# A minibinder against a DUF4253 protein

The starting design is a helical minibinder of 72 residues, set against a DUF4253 domain-containing protein from Aneurinibacillus migulanus. All structures and outcomes here come from computation, not from experiment.

Target sequence: MNLIEAVKEFETLANQPVRPYSTVDFGRGKKEGVYSVLVDAIDAYEIITSLRSKLGNELITFIGTTNFLSDDAPEDGMVEVVLGKGESQFDILRIAETDACNYDMMTEELIEKLQEYDRAFGIDITQAETDTVQFFLKNEPEDWKWFCKDLYDFCPDIVDQGCGNLEVLESEIKKRKAVFLWWD

Starting design: MNAYQQVAAAVGPTPDLFVFAGLYREAKKRQVREIRRRTGVVIPRKDLRSLELSEEQIRLLIELYRRYEARR

The predicted pose of the binder on its target:
Amino acid sequence: MNLIEAVKEFETLANQPVRPYSTVDFGRGKKEGVYSVLVDAIDAYEIITSLRSKLGNELITFIGTTNFLSDDAPEDGMVEVVLGKGESQFDILRIAETDACNYDMMTEELIEKLQEYDRAFGIDITQAETDTVQFFLKNEPEDWKWFCKDLYDFCPDIVDQGCGNLEVLESEIKKRKAVFLWWD
Amino acid sequence: MNAYQQVAAAVGPTPDLFVFAGLYREAKKRQVREIRRRTGVVIPRKDLRSLELSEEQIRLLIELYRRYEARR
Repeated sequence: MNLIEAVKEFETLANQPVRPYSTVDFGRGKKEGVYSVLVDAIDAYEIITSLRSKLGNELITFIGTTNFLSDDAPEDGMVEVVLGKGESQFDILRIAETDACNYDMMTEELIEKLQEYDRAFGIDITQAETDTVQFFLKNEPEDWKWFCKDLYDFCPDIVDQGCGNLEVLESEIKKRKAVFLWWD
Repeated sequence: MNAYQQVAAAVGPTPDLFVFAGLYREAKKRQVREIRRRTGVVIPRKDLRSLELSEEQIRLLIELYRRYEARR
């Protein structure tokens, strides 16, 4: 399935107008050949799952912006679903231009770390913005305390500006089988 | 107390971290927009970590989390 065919399937599946993807927040620019739709948050995961089953090895889809800045933003949690070119799930971060500039980590350094986790226990990256990434765990880490300490070193804000200690972090990840990363 | 601890004190033990983080980002973004509208100052992304949420934005964060809880 090529990009043009995929955009058409995207519009049909979402039943929403397709628009160009833009990460203009925080000074990011528009990206050519990347598209998005706004959908109800309840539908977003099913839409990306369905679309991923039909995409070839040259296209990726993910959940983008989940909160909006404008006063006219939907209060009921409309979210962005994104379609673009990519050969692996790690290209999600390249499209979103995800980085941790306040921690001197660029997009490719984040990808290297996520690849380490993927090799260790498998991850499924589902959501990214310019400063966030969410992924599901395919398998449990061998050592939960080590994993949470490693996450803290990698992404201090989820503890220091978030849950406050590694015990709560471990409990939340176990409950959701998912990791939410955010660099302020 | 950090923002998560302040929310927990207001809404009960162990708020959902994913929900909190999304609402925290929304509250901070609204504060940045208000600063820009009021003063003309544009805060670059690299300076956002040093920007603490105002008391007003903490109250907004708590309100937004309560709305999320009410919809479940």

The binder's second helix lies across target F180 and W182, and its R25 forms salt bridges with target E129 and D131. The first helix rests Y4 against target G162 and C163, while the third reaches the loops around target F26 and N102. Below, residues belong to the binder unless marked as the target's. Each trial is compared with the working design, the best so far, initially this one.

## Trial 1: K28->Y and R67->E

K28, in the second helix, forms a salt bridge with target D184; R67, in the fourth, has no lasting contact. Predicted binding is reduced, and both changes are dropped. The variant cannot be placed reliably. Tyrosine lacks the charge for that bridge, a plausible cause, though the charge reversal at 67 may contribute.

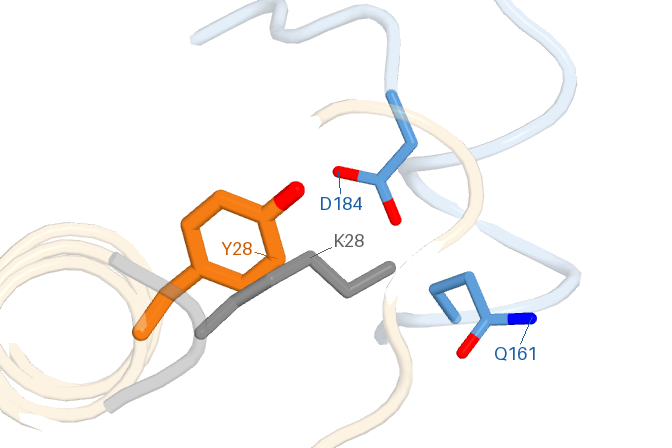
K28->Y near target Q161 and D184, with the old side chain gray, the new one orange and target residues blue. Throughout, dashed lines are the polar contacts of just the one model drawn; only those that persist from model to model count as bonds in the text.

## Trial 2: L48->Q and R71->Y

L48, in the third helix, leans on target F26, and R71, near the binder's end, grazes target D76 and G77. Predicted binding is essentially unchanged, so the working design stays. Q48 only brushes target F26 and D184, and Y71 finds no regular partner. Neither original contact appears essential.

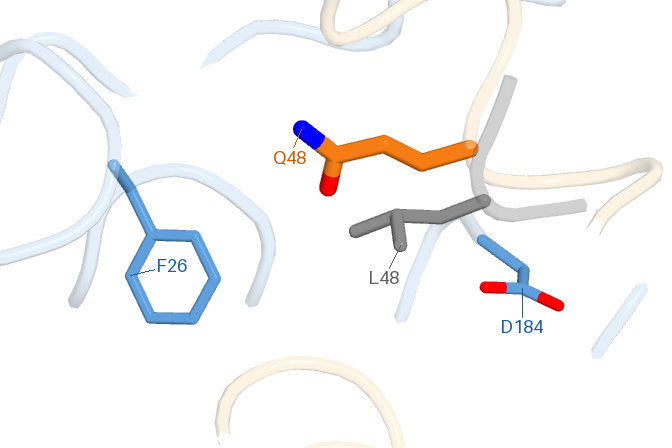
L48->Q beside target F26 and D184.

## Trial 3: K28->Y and R33->M

K28 pairs with target D184, while R33, further along the helix, skims target L69, S70 and D71. The predicted effect is negative, and neither change is kept. No dependable pose emerges. Sharing K28->Y with trial 1 makes the missing salt bridge a stronger suspect, without isolating it.

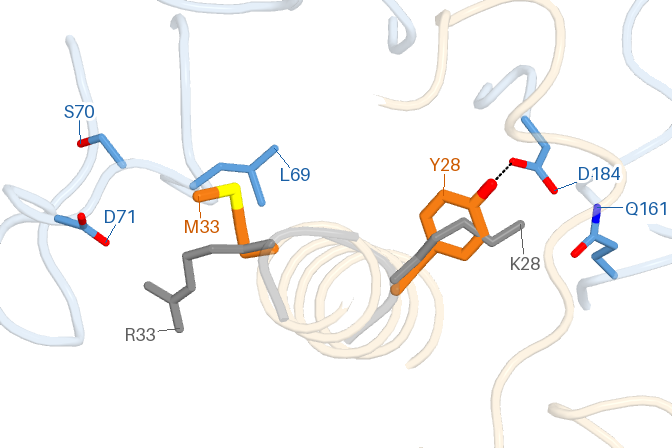
K28->Y and R33->M with target L69, S70, D71, Q161 and D184.

## Trial 4: F18->D and R49->S

F18 lies against target R176 and F180; R49 lies against target N102, Y103 and D184. Predicted binding stays about level, and the pair is not adopted. D18 forms a salt bridge with target R176 and still meets F180, while S49 hydrogen-bonds to target N102. These polar links may compensate for the smaller side chains.

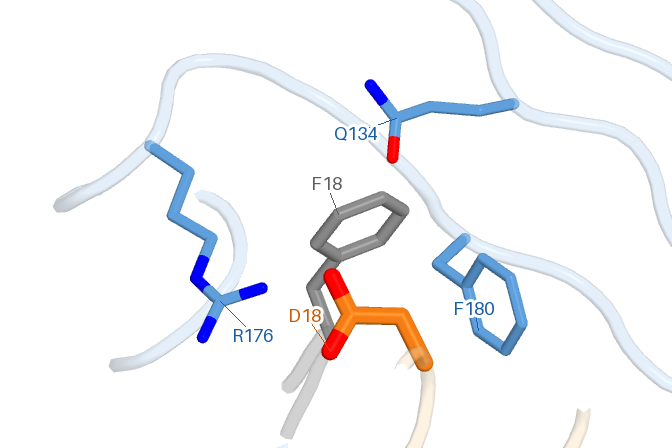
F18->D near target Q134, R176 and F180.

## Trial 5: Y4->W and Y24->A

Y4 covers target G162 and C163. Y24, in the second helix, hydrogen-bonds to target Q161 and rests against W182. The pair is expected to hurt and is discarded. The binder's position becomes uncertain. Alanine offers neither ring nor hydroxyl, and tryptophan may fit poorly against the target loop.

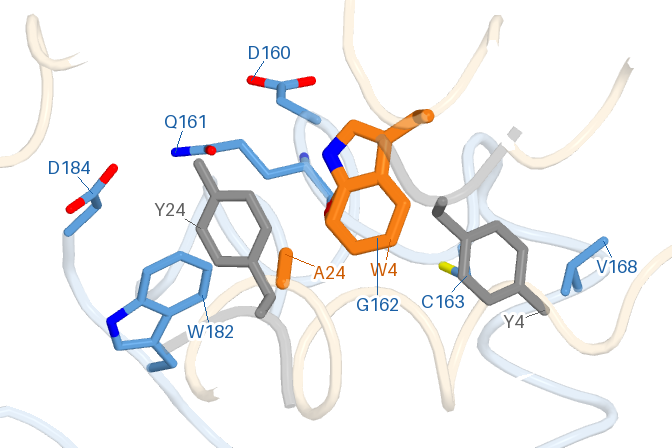
Y4->W and Y24->A with target Q161, G162, C163 and W182.

## Trial 6: P15->A and R25->Q

P15, just before the second helix, grazes target E172. R25 bridges target E129 and D131 and touches T132. Predicted binding is reduced, leaving the working design in place. No clear pose is found. Neutral glutamine probably serves this acidic pair poorly, although removing proline could also loosen the binder's loop.

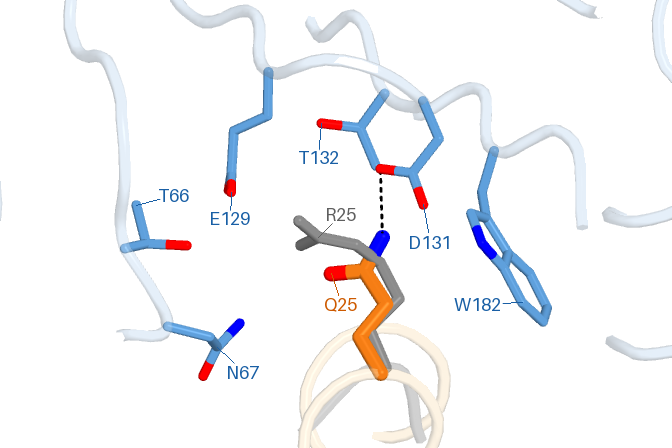
R25->Q near target E129, D131, T132 and W182.

## Trial 7: G22->M and E26->K

Both positions face target N67 from the second helix, G22 touching it lightly and E26 more fully. Predicted binding is greatly improved, and the variant becomes the working design.

M22 brushes target F180, and K26 adds a hydrogen bond to the backbone of target T66. R25 gains hydrogen bonds to target N67 and T132 and contact with F180. Replacing glycine may steady the helix, and lysine may suit this acidic region better than glutamate, but their shares cannot be separated.

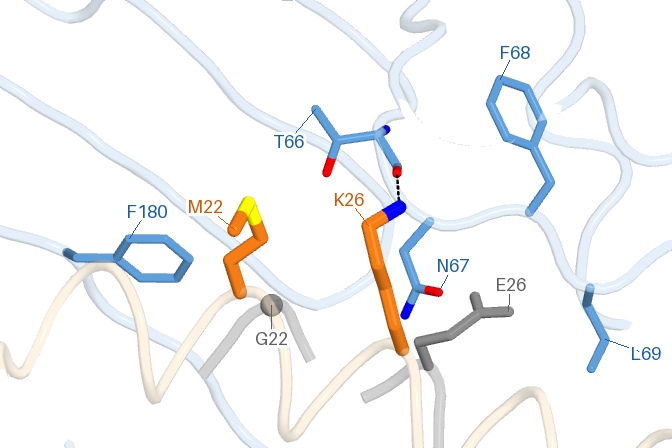
G22->M and E26->K with target T66, N67 and F180.

## Trial 8: Y4->L, F20->W and K28->R

Y4 sits against target G162 and C163, F20 skims target Q161, G162 and W182, and K28 pairs with target D184. The predicted effect is strongly negative, so all three are dropped. The variant has no trustworthy placement. Arginine preserves the charge, which points tentatively to shape: a lost ring at 4, or extra bulk at 20 or 28.

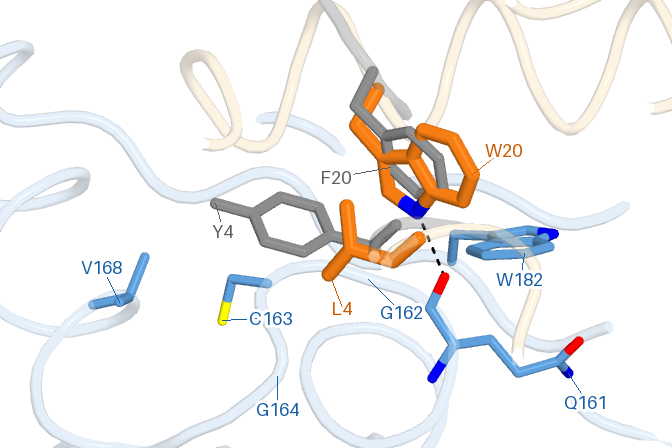
Y4->L and F20->W around target Q161, G162, C163 and W182.

## Trial 9: Y24->N and R25->T

Y24 now hydrogen-bonds to target Q161 and D184 beside W182. R25 bridges target E129 and D131 and touches N67, T132, F180 and W182. Predicted binding falls sharply, and the working design stands. The pose is unresolved. Both replacements are polar, but probably too short for these partners, and threonine has no charge.

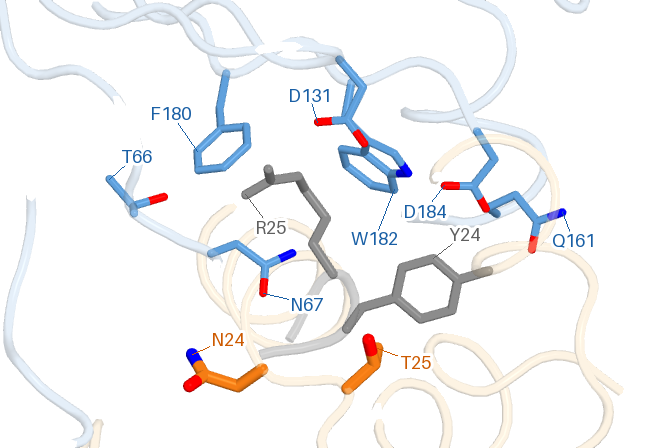
Y24->N and R25->T overlaid on the earlier pose, with target D131, Q161, F180 and W182.

## Trial 10: F20->S and Y24->S

These rings sit one helical turn apart, F20 grazing target Q161, G162 and W182, and Y24 engaging target Q161, W182 and D184. The changes are expected to hurt badly and are set aside. No convincing complex results. Serine keeps a hydroxyl but presumably lacks the reach and surface to replace tyrosine; losing F20 may add to the cost.

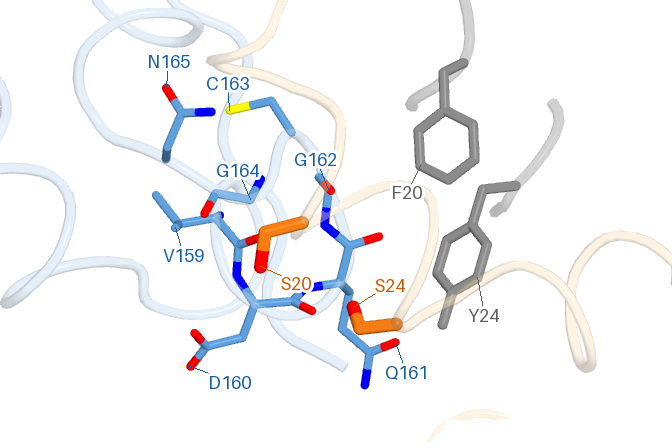
F20->S and Y24->S overlaid on the earlier pose, near target D160, Q161 and G162.

## Trial 11: D16->Y, R45->Y and K46->M

D16 pairs with target R176, close to the like-charged E172. In the third helix, R45 forms a salt bridge and hydrogen bond with target D99 and touches F26, C101 and T130, while K46 brushes target N102. Predicted binding is greatly reduced, and nothing carries forward. The binder cannot be positioned with certainty. Removing the charges behind the salt bridges may be responsible.

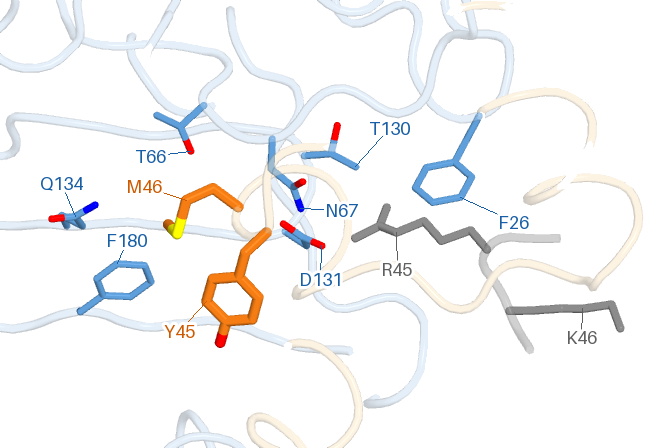
R45->Y and K46->M overlaid on the earlier pose, with target F26, T130 and D131.

## Trial 12: R25->H, K29->L and R49->L

R25 engages target E129 and D131. K29 pairs with target D25, hydrogen-bonds to the N67 backbone and touches L69. R49 hydrogen-bonds to the target N102 backbone and meets Y103 and D184. The predicted effect is large and negative; the variant is discarded. Its pose is again uncertain. Short, mostly neutral histidine is a likely liability between two acids, though either leucine could contribute.

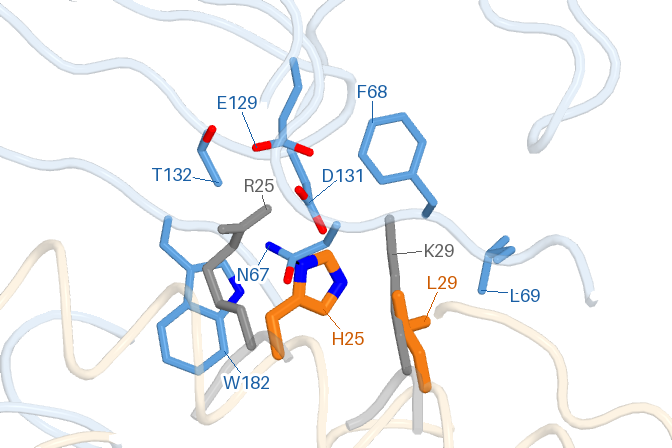
R25->H and K29->L with target N67, L69, E129 and D131.

## Trial 13: L17->N, R25->K and K29->Y

L17, at the start of the second helix, lies against target G162, C163 and E172. R25 bridges target E129 and D131, and K29 contacts target D25, N67 and L69. Predicted binding is improved, and all three changes enter the working design.

N17 hydrogen-bonds to the backbone of target I158 and C163, while K25 preserves the salt bridges. Y29 lies along target N67 and L69 and hydrogen-bonds to D131. The gain plausibly comes from the new bonds at 17 and 29, even though K26 loses its hold on target T66 and N67.

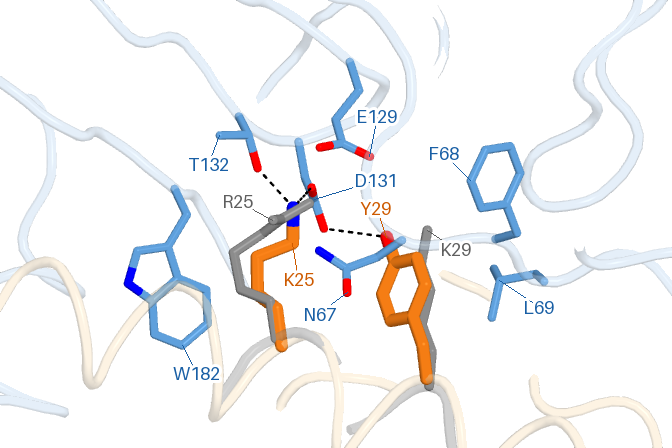
R25->K and K29->Y with target N67, L69, E129 and D131.

## Trial 14: Y4->I and R49->L

Y4 covers target G162 and C163. R49 now hydrogen-bonds to target Y103, pairs with D157 and touches D184. Predicted binding drops steeply, so neither change is kept.

I4 meets target Q161 instead, and L49 touches target N102 and D184 without polar bonds. N17 also loses its hydrogen bonds. Since serine was tolerated at 49, the trouble may be leucine's nonpolar character there, the missing ring at 4, or both.

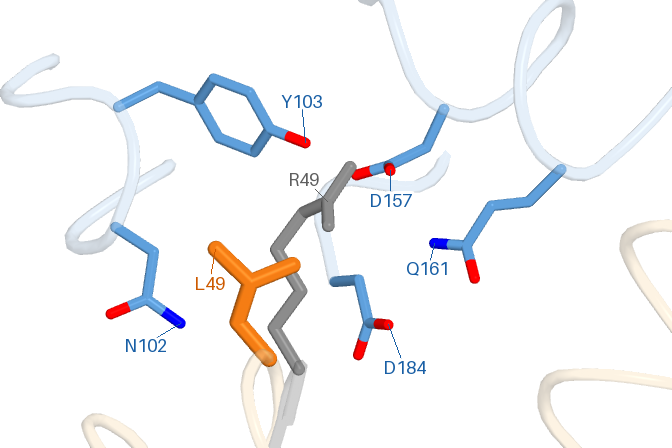
R49->L among target N102, Y103, D157 and D184.

## Trial 15: K26->Q and Y29->V

K26 only grazes target T66 and N67, while Y29 spans target N67, L69 and D131. The pair is expected to hurt greatly and is dropped.

Q26 makes hydrogen bonds with target T66 and N67. V29 still touches target N67 and L69 but cannot bond to D131, and K25 loses its hydrogen bond to target T132. The lost hydroxyl at 29, or charge at 26, may outweigh glutamine's added bonds.

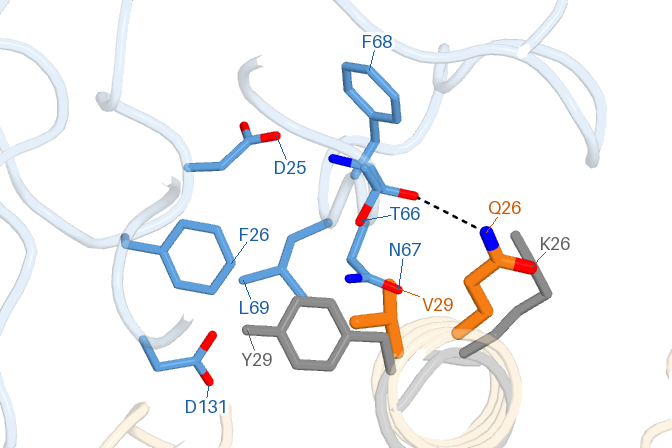
K26->Q and Y29->V with target T66, N67, L69 and D131.

## Trial 16: V19->I and K25->R

V19, in the second helix, brushes target R176; K25 bridges target E129 and D131 and hydrogen-bonds to T132. The predicted effect is positive, and both changes join the working design.

I19 remains peripheral. R25 keeps the salt bridges, lies against target E129, T132 and W182, and hydrogen-bonds to T66, while Y29 gains contact with target F26. Arginine's broad guanidinium group may fit this site better than lysine's amine, although isoleucine could also contribute.

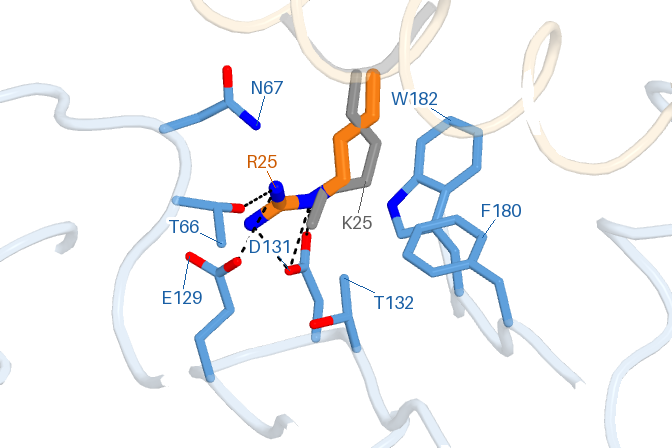
K25->R among target T66, E129, D131, T132 and W182.

## Trial 17: A8->R and N17->L

A8, in the first helix, has no regular partner. N17 hydrogen-bonds to the backbone of target I158 and C163. Predicted binding is reduced, and the working design is retained.

R8 just reaches target V168. L17 lies against target I158 and F180 without the hydrogen bonds, and F18 loses contact with target L169, I173 and R176. Together with trial 13, this suggests that an amide suits the exposed target backbone better than a hydrocarbon does.

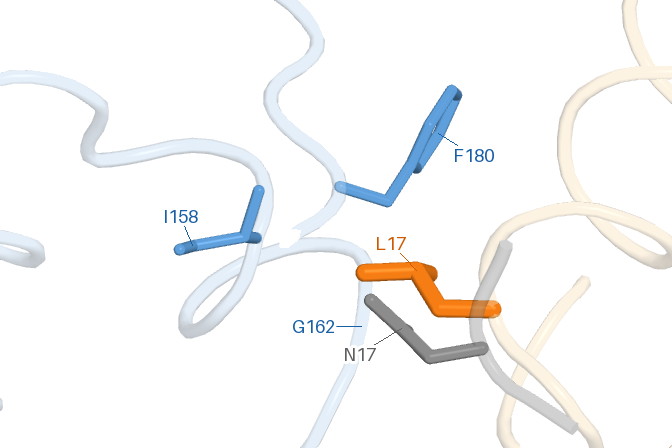
N17->L with target I158, G162 and F180, the old binder overlaid on the new pose.

## Trial 18: Y4->W, F20->Q and Y24->K

Y4 rests against target G162 and C163, F20 against target G162, and Y24 against target W182 with a hydrogen bond to Q161. Predicted binding is greatly reduced, and the changes are discarded. No reliable pose remains. These rings probably cover this stretch of the target together, but the loss cannot be assigned to any one.

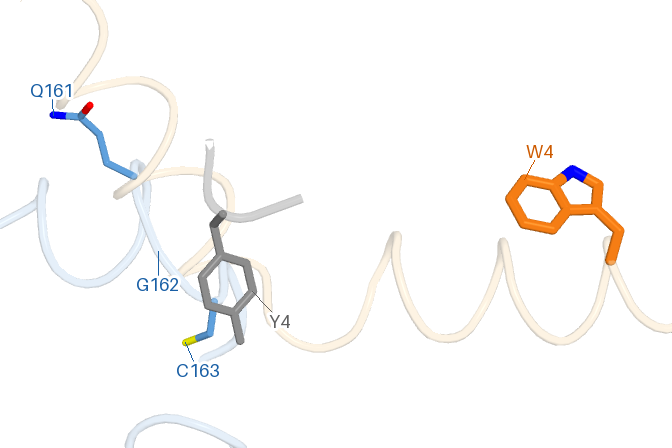
Y4->W overlaid on the earlier pose, beside target Q161, G162 and C163.

## The final design

The best design comes from trial 16 and carries L17->N, V19->I, G22->M, E26->K and K29->Y, with arginine restored at 25. Its interface is modelled with confidence, and predicted binding is greatly improved over the start.

Final sequence: MNAYQQVAAAVGPTPDNFIFAMLYRKAKYRQVREIRRRTGVVIPRKDLRSLELSEEQIRLLIELYRRYEARR

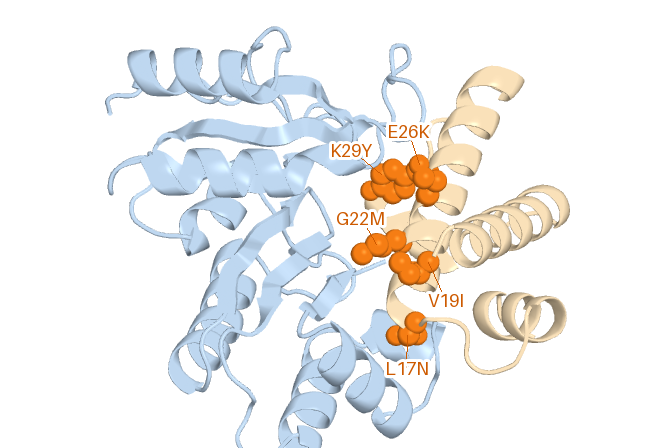
The final complex, with the target pale blue, the binder pale orange and side chains that differ from the start as orange spheres.

## What this target wants from a binder

The predictions favor an interface carried by the second helix, though every trial combined changes, so preferences at single positions are inferences. Position 25 wants a long, positive side chain, perhaps best arginine, between target E129 and D131. Tyrosine suits 24, against target W182 and Q161, and 29, against target L69 and D131. Asparagine at 17 bonds to exposed target backbone, and methionine at 22, near target F180, is favored together with lysine at 26.

Around this core, the predictions favor keeping Y4 and F20 against target G162, and the salt bridges from D16, K28 and R45 to target R176, D184 and D99. Positions 18, 48 and 49 tolerate the polar replacements tried. They argue against short or neutral residues at 25, replacing the tyrosines at 4 and 24, tyrosine at 28, and aliphatic side chains at 17, 29 and 49.